Student: What is the target?

Tutor: It is a polyketide cyclase from an unclassified Campylobacter, possibly just one domain of the protein.

Student: The target sequence is: MATCTTTSKINCDIKRVWQVVTSFKECVWRSDLKETKILDETHFVEISKNSRQTNFKITLCKPYERLELEIENESIKGSWIGNFKEENSQTILNFTENIKPKNIFLAPILYFYLKKQQNLYISDLKRALNC

The starting design, a 65-residue minibinder, is: DILSLLNTPELERRWMTEPGPAMAEFDFIEDLYNELEERGEATDEQRRIYNELKAILDAFFDEIF

Predicted structure:
């Protein structure tokens, strides 16, 4: 089990941040994705630019406060938890991933992969918001 | 001296034989580099070497994940 937590402050109001994070169909702002597919109200799929598919299930959605996802692909399985808080017209994000590798040889490098992916996500989000 | 920590040939070689410890070392180097960049103190050479290492790591992850 690898756990990666990132805290970030975004100079945008929480409604804008929430809208971008939860608009799963819109993937152009994500530099690592070429497509997302909406399967139903709680399931979607991300297809990366290297054509790898990751399945997501929404397990909790509390608008402007908390989003919980289950994540699975060929290499990993686990959860993503996003907490959101507004302070002084800015948004505080706390994102946590708890991920198990499906192959034990991935265990020594999994945390560093998660950290890089989370940092990329935050960087892409800030660029999309341009606040 | 962050340039001595950015020994690209040695670090890349270690990714092949001991990927866990080598990635932990790169993670530490990346934190130091980001502090320099935030303060506007990163040199062009430091940036070039860091970007080279990052590109190699990204390619490695693309092969695995």
């Amino acid at each position: 089990m690898a756990t990666c937590t990132t805290t970030s402050k975004i100079n945008c109001d929480i409604k804008r941040v929430w809208q971008v994070v939860t608009s799963f169909k819109e993937c152009v702002w994500r530099s690592d994705l070429k497509e997302t597919k909406i399967l139903d109200e709680t399931h979607f799929v991300e297809i990366s630019k290297n054509s790898r598919q990751t399945n997501f299930k929404i397990t909790l959605c509390k608008p402007y406060e908390r989003l919980e996802l289950e994540i699975e692909n060929e290499s990993i399985k686990g959860s993503w938890i996003g907490n959101f808080k507004e302070e002084n017209s800015q948004t505080i994000l706390n994102f946590t991933e708890n991920i198990k590798p499906k192959n034990i040889f991935l265990a020594p490098i999994l945390y560093f992969y998660l950290k890089k992916q989370q940092n990329l996500y935050i960087s892409d989000l800030k660029r999309a918001l341009n606040c | 001296d962050i340039l001595s920590l950015l020994n690209t040939p040695e670090l890349e070689r270690r990714w092949m034989t001991e990927p866990g410890p080598a990635m932990a070392e790169f993670d530490f180097i990346e934190d130091l580099y980001n502090e320099l960049e935030e303060r506007g103190e990163a040199t062009d050479e430091q940036r070039r070497i860091y970007n080279e290492l990052k590109a190699i790591l990204d390619a490695f992850f693309d092969e695995i994940f």

Where does it sit?

Tutor: Mainly against a target helix bearing L106, L110, F112, Y113, K115 and K116, along with loop residue I109 and strand residues R52 and I76. The binder presents its second and third helices and its C-terminal residue. All structures and binding effects here are predictions, not measurements, and may be mistaken.

Student: What happens with binder mutations M23->F, E63->V and F65->V?

Tutor: Predicted binding is weaker. Originally, M23 lies against target I109 and F112, E63 hydrogen-bonds through its backbone to R52, and F65 nestles among I76, L106, I109, L110 and Y113. The mutant cannot be placed reliably, so its contacts are unknown. Valine may be too small to replace that ring, but any of the mutations could contribute.

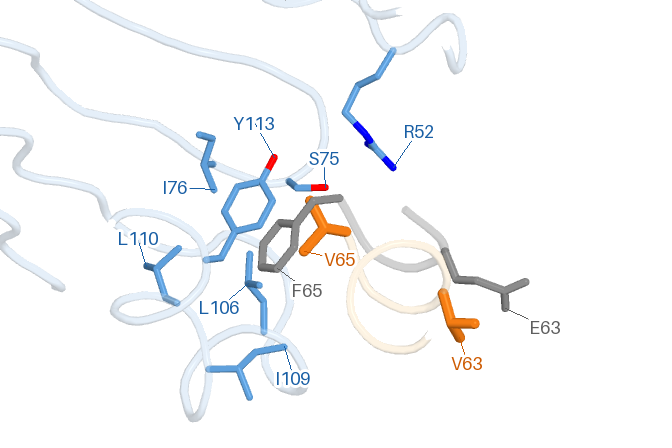
F65->V and E63->V near target R52, I76, L106, I109, L110 and Y113, with old side chains gray, new ones orange and target residues blue. In every panel, a dashed line is a polar contact in that particular model; some don't hold up in repeat predictions, and the text doesn't count them.

Student: How about E30->L with L57->Y?

Tutor: This design comes out behind the start in the prediction. E30, in the second helix, has no lasting target contact, and L57, in the third, only grazes target K116. With the mutant's position uncertain, the contacts don't explain the loss.

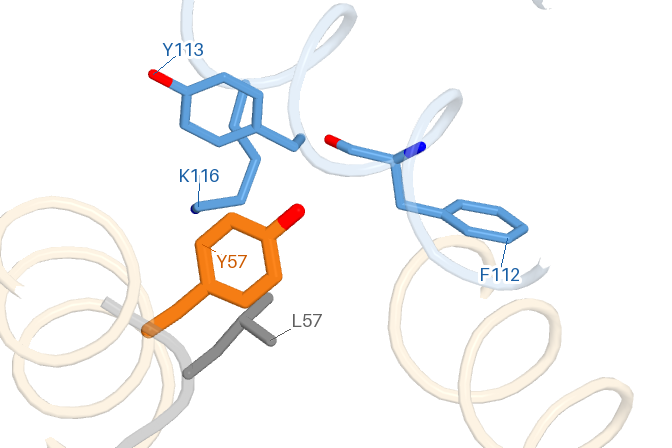
L57->Y overlaid on the earlier design's pose, near target F112, Y113 and K116.

Student: And L57->Y paired with D58->L?

Tutor: Predicted binding is much weaker, and no dependable arrangement emerges. Binder D58 rests against target K116 and forms a salt bridge with it. Leucine cannot supply that charge, which may add to any cost of the bulky tyrosine.

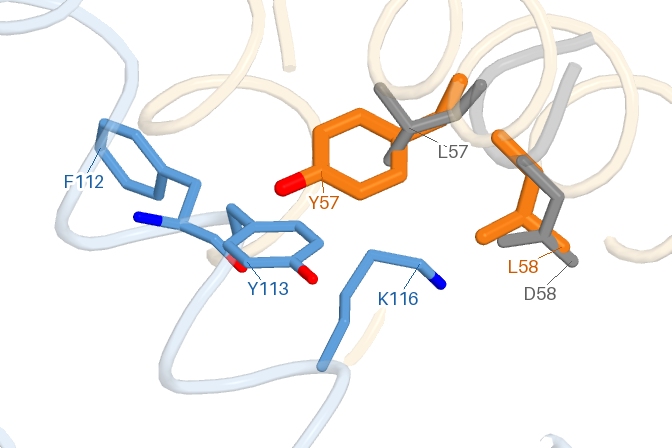
D58->L and L57->Y superimposed on the earlier design's pose, beside target F112, Y113 and K116.

Student: What do A24->K, L57->Y and E63->I do?

Tutor: They come out behind in the prediction, with the binding geometry unresolved. Binder A24 touches target F112, where a long, charged lysine may fit poorly. However, L57->Y recurs and E63, the backbone partner of target R52, also changes, so the cause is unclear.

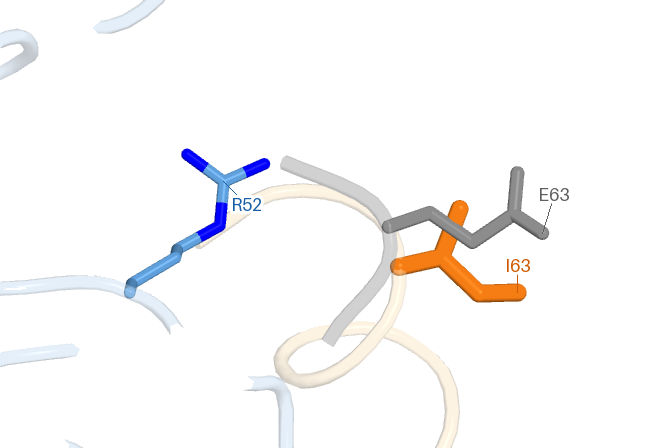
E63->I next to target R52.

Student: Suppose the mutations are K54->R, L57->F and E63->A?

Tutor: That gives weaker predicted binding and no trustworthy placement. K54, in the third helix, has no regular target partner, and alanine retains the backbone that E63 offers target R52. Every design so far with a ring at 57 has lost ground, though always alongside other mutations.

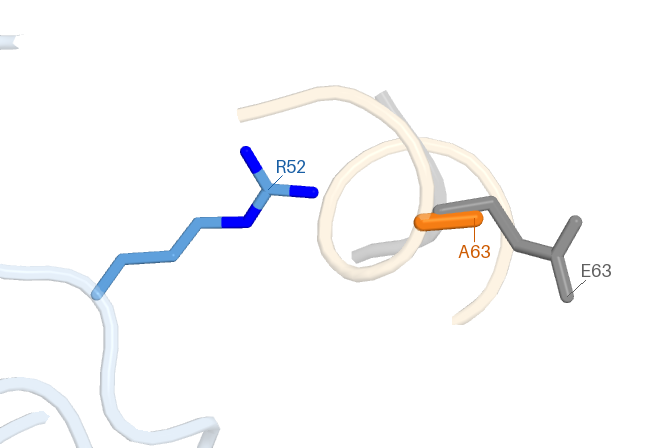
E63->A beside target R52.

Student: What about F65->L alone?

Tutor: Predicted binding is weaker than for the start, and here a single mutation is responsible. The new contacts are uncertain, but leucine is also hydrophobic, so the patch around target I76, L106 and L110 probably needs the size or flat shape of phenylalanine.

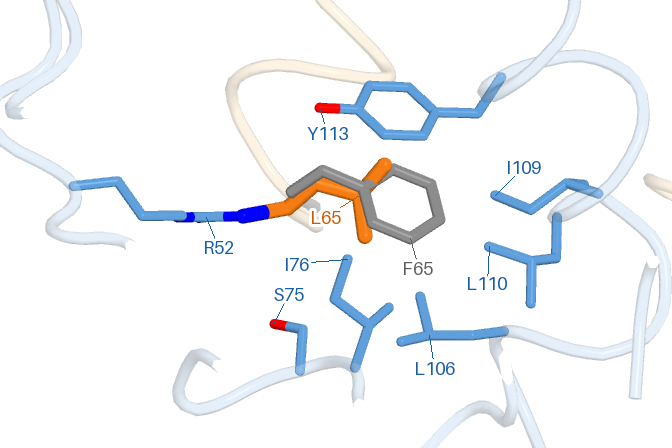
F65->L among target I76, L106, I109, L110 and Y113.

Student: And F61->Y?

Tutor: It falls far behind in the prediction. Binder F61, in the third helix, packs against target I109, F112, Y113 and K116. Tyrosine adds only a hydroxyl, yet the complex can no longer be modelled with confidence. That group may crowd the site or be buried without a hydrogen-bond partner.

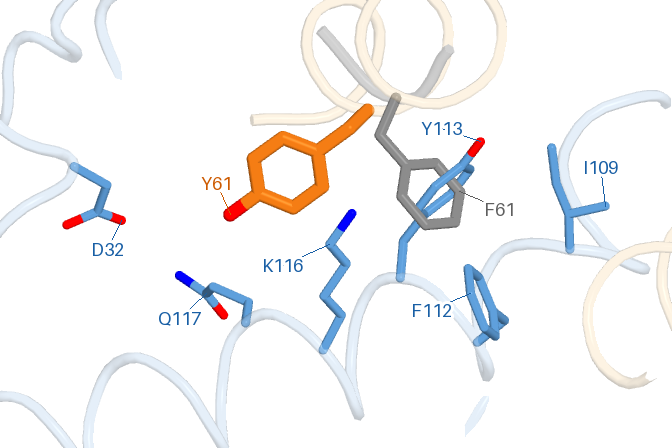
F61->Y with target D32, I109, F112, Y113, K116 and Q117.

Student: How does M23->I with F61->M fare?

Tutor: Predicted binding is weaker, with no clear docking position. Both original residues lie against target I109 and F112. Branched isoleucine and flexible methionine may cover that surface less well, but their effects cannot be separated.

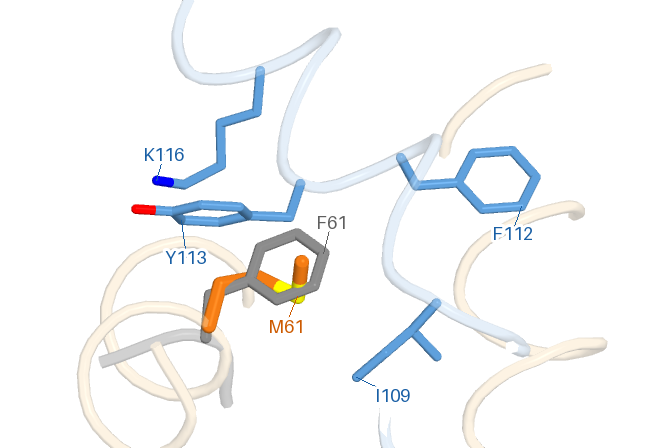
F61->M near target I109, F112, Y113 and K116.

Student: What does W15->L do?

Tutor: It comes out far ahead in the prediction and becomes the working design. Position 15, in the binder's first helix, makes no sustained target contact with either side chain. Elsewhere, binder F65 gains a contact with target S75. Leucine might let the binder's helices settle more favorably, but the contacts alone hardly explain so large a gain.

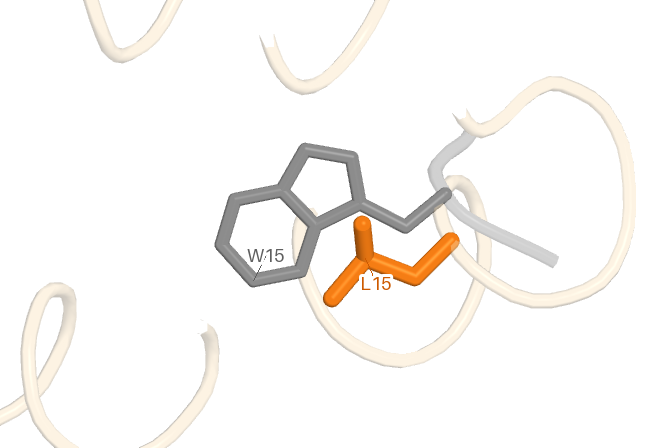
W15->L, with no target residue close enough to be drawn.

Student: On that background, what about L57->A and I64->N?

Tutor: Predicted binding is much stronger again, and both join W15->L in the working design. Position 57 is now clear of the target, as leucine or alanine. I64 has a backbone hydrogen bond to target R52 and touches I109, whereas N64 gives up that bond and lies against L106 and I109.

Binder F60 picks up contact with I109, while the binder loses P19's contact with I109, F65's with S75 and D58's salt bridge to K116. The end of the third helix may be reseating, though neither mutation can take the credit alone.

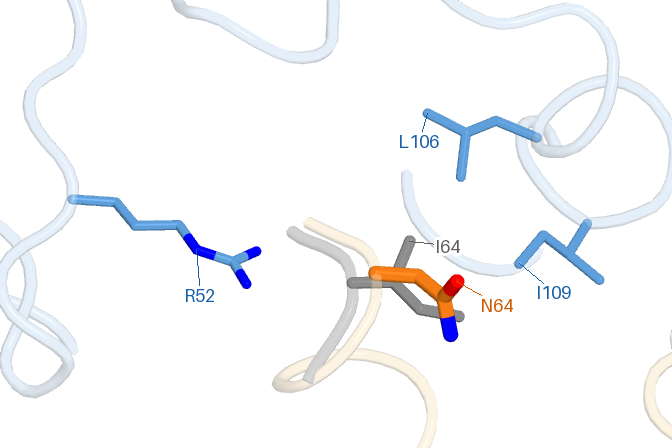
I64->N near target R52, L106 and I109.

Student: What is the effect of F61->K?

Tutor: It lands far behind the working design in the prediction. F61 here contacts target F112, Y113 and K116, while the lysine version has no settled position. A positive charge probably suits neither the aromatic rings nor the neighboring target lysine.

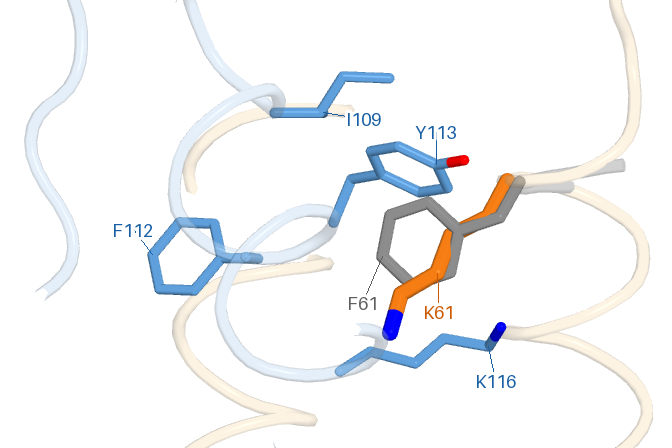
F61->K laid onto the earlier design's pose, near target I109, F112, Y113 and K116.

Student: And F65->A?

Tutor: Much weaker binding is predicted, without a reliable model of the complex. In the working design, F65 keeps its hydrophobic contacts and also hydrogen-bonds through its backbone to target R52. Alanine could still make that bond, which points to the missing ring as the cost.

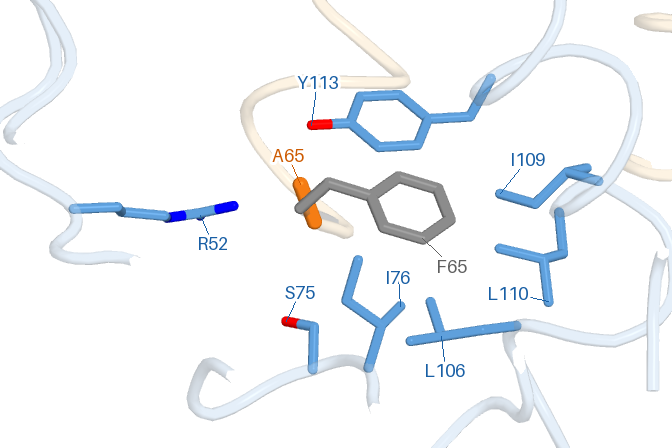
F65->A overlaid on the earlier design's pose, among target R52, I76, L106, I109, L110 and Y113.

Student: How do P19->R and F65->Y compare?

Tutor: In the prediction they come out far behind, and their placement is doubtful. P19, in the binder's second helix, only brushes target I109. Tyrosine at 65 would bring a hydroxyl into a largely nonpolar patch, a plausible penalty, but exchanging rigid proline for charged arginine could matter too.

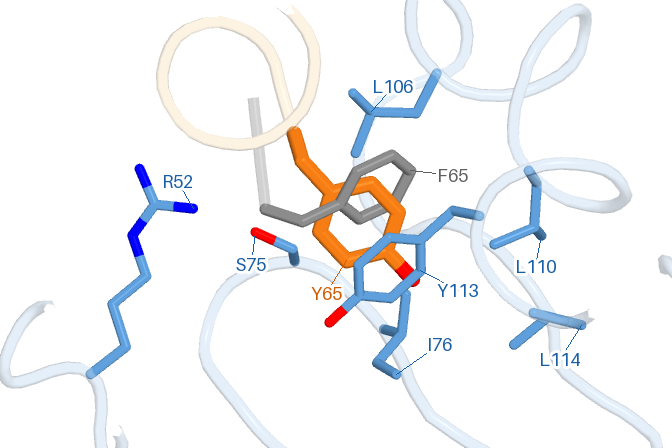
F65->Y superimposed on the earlier design's pose, near target I76, L106, L110, Y113 and L114.

Student: What about D1->S, F61->L and E63->D?

Tutor: Predicted binding is stronger, and all three carry into the working design. Position 1 stays away from the target, and D63 preserves the backbone bond to R52. L61 keeps phenylalanine's contacts with target F112, Y113 and K116 and also reaches I109.

Binder D62 gains a salt bridge to K116, while M23 stops packing against I109, A24 against F112 and D27 against K115. Compact, nonpolar leucine appears to fit at 61, although its own share of the gain is unknown.

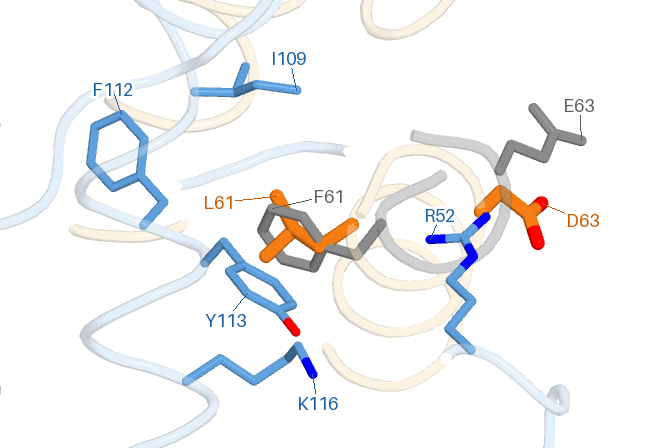
F61->L and E63->D with target R52, I109, F112, Y113 and K116.

Student: What follows from D27->L and D62->P?

Tutor: Predicted binding becomes much weaker, and the geometry is left undetermined. Binder D27 touches target F112 and forms a salt bridge with K115, while D62 pairs with K116 and bonds through its backbone to R52. Both negative charges disappear, and proline may also distort the third helix.

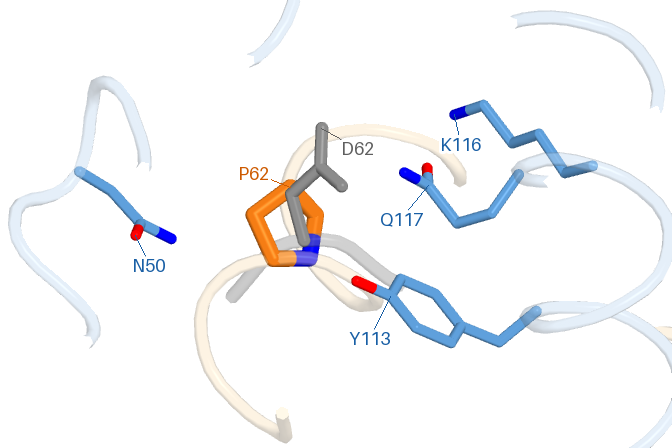
D62->P near target N50, Y113, K116 and Q117.

Student: And F65->W?

Tutor: That design comes out far behind in the prediction, with no convincing fit. Tryptophan may be too bulky for the space F65 occupies among target I76, L106, I109, L110 and Y113. Since smaller side chains also lose, this patch seems selective for shape.

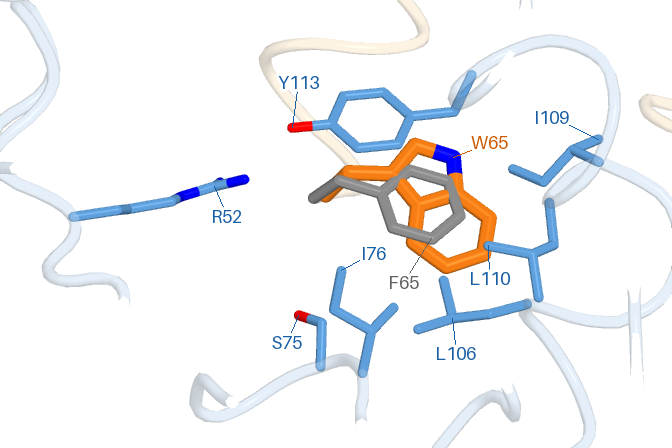
F65->W laid onto the earlier design's pose, among target I76, L106, I109, L110 and Y113.

Student: How about G20->S, A24->I and D31->E?

Tutor: Predicted binding is much weaker, and the binder shifts on the target. All three lie in the second helix. G20 skims target P108, I109 and F112, but serine skims only P108 and I109. I24 presses against F112, which alanine only grazes, and E31 loses D31's salt bridge to K115. The added bulk may displace the helix, so closer contact at one spot need not help overall.

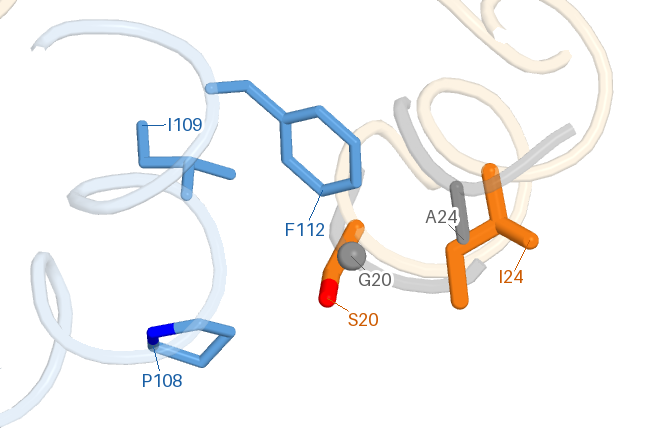
G20->S and A24->I beside target P108, I109 and F112.

Student: Which design is best overall?

Tutor: The one carrying D1->S, W15->L, L57->A, F61->L, E63->D and I64->N. It comes out far ahead of the start in the prediction, with a confidently modelled interface.

Its sequence is: SILSLLNTPELERRLMTEPGPAMAEFDFIEDLYNELEERGEATDEQRRIYNELKAIADAFLDDNF

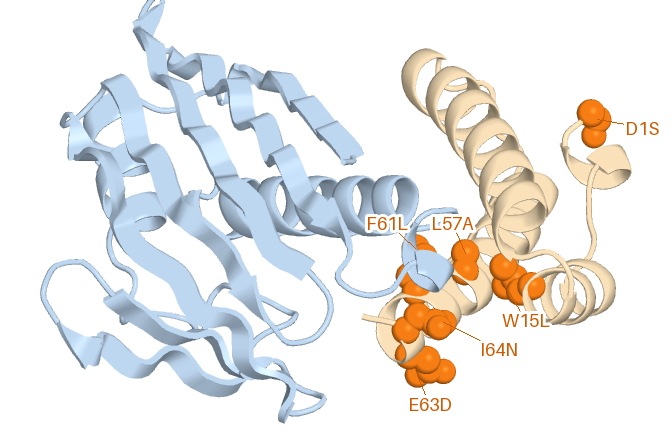
The whole final complex, with the target pale blue, the binder pale orange and side chains that differ from the start as orange spheres.

Student: So what does this target want from a binder?

Tutor: The predictions favor nonpolar anchors at binder positions 61 and 65. Phenylalanine at 65 covers target I76, L106, I109, L110 and Y113, and no design replacing it does as well. At 61, leucine or phenylalanine suits the surface formed by I109, F112, Y113 and K116. Binder M23 adds packing on F112, and F60 and N64 on I109.

Around those anchors, the predictions favor aspartates: D27 and D31 facing target K115, and D58 and D62 by K116. The binder's backbone at 62, 63 and 65 holds R52. Away from the interface, leucine is clearly preferred to tryptophan at 15.

They argue against tyrosine or lysine at 61 and against shrinking or enlarging the side chain at 65. Less certainly, because these mutations come in groups, they suggest avoiding rings at 57, extra bulk at 20 and 24, proline at 62 and removal of the charges facing the target's lysines.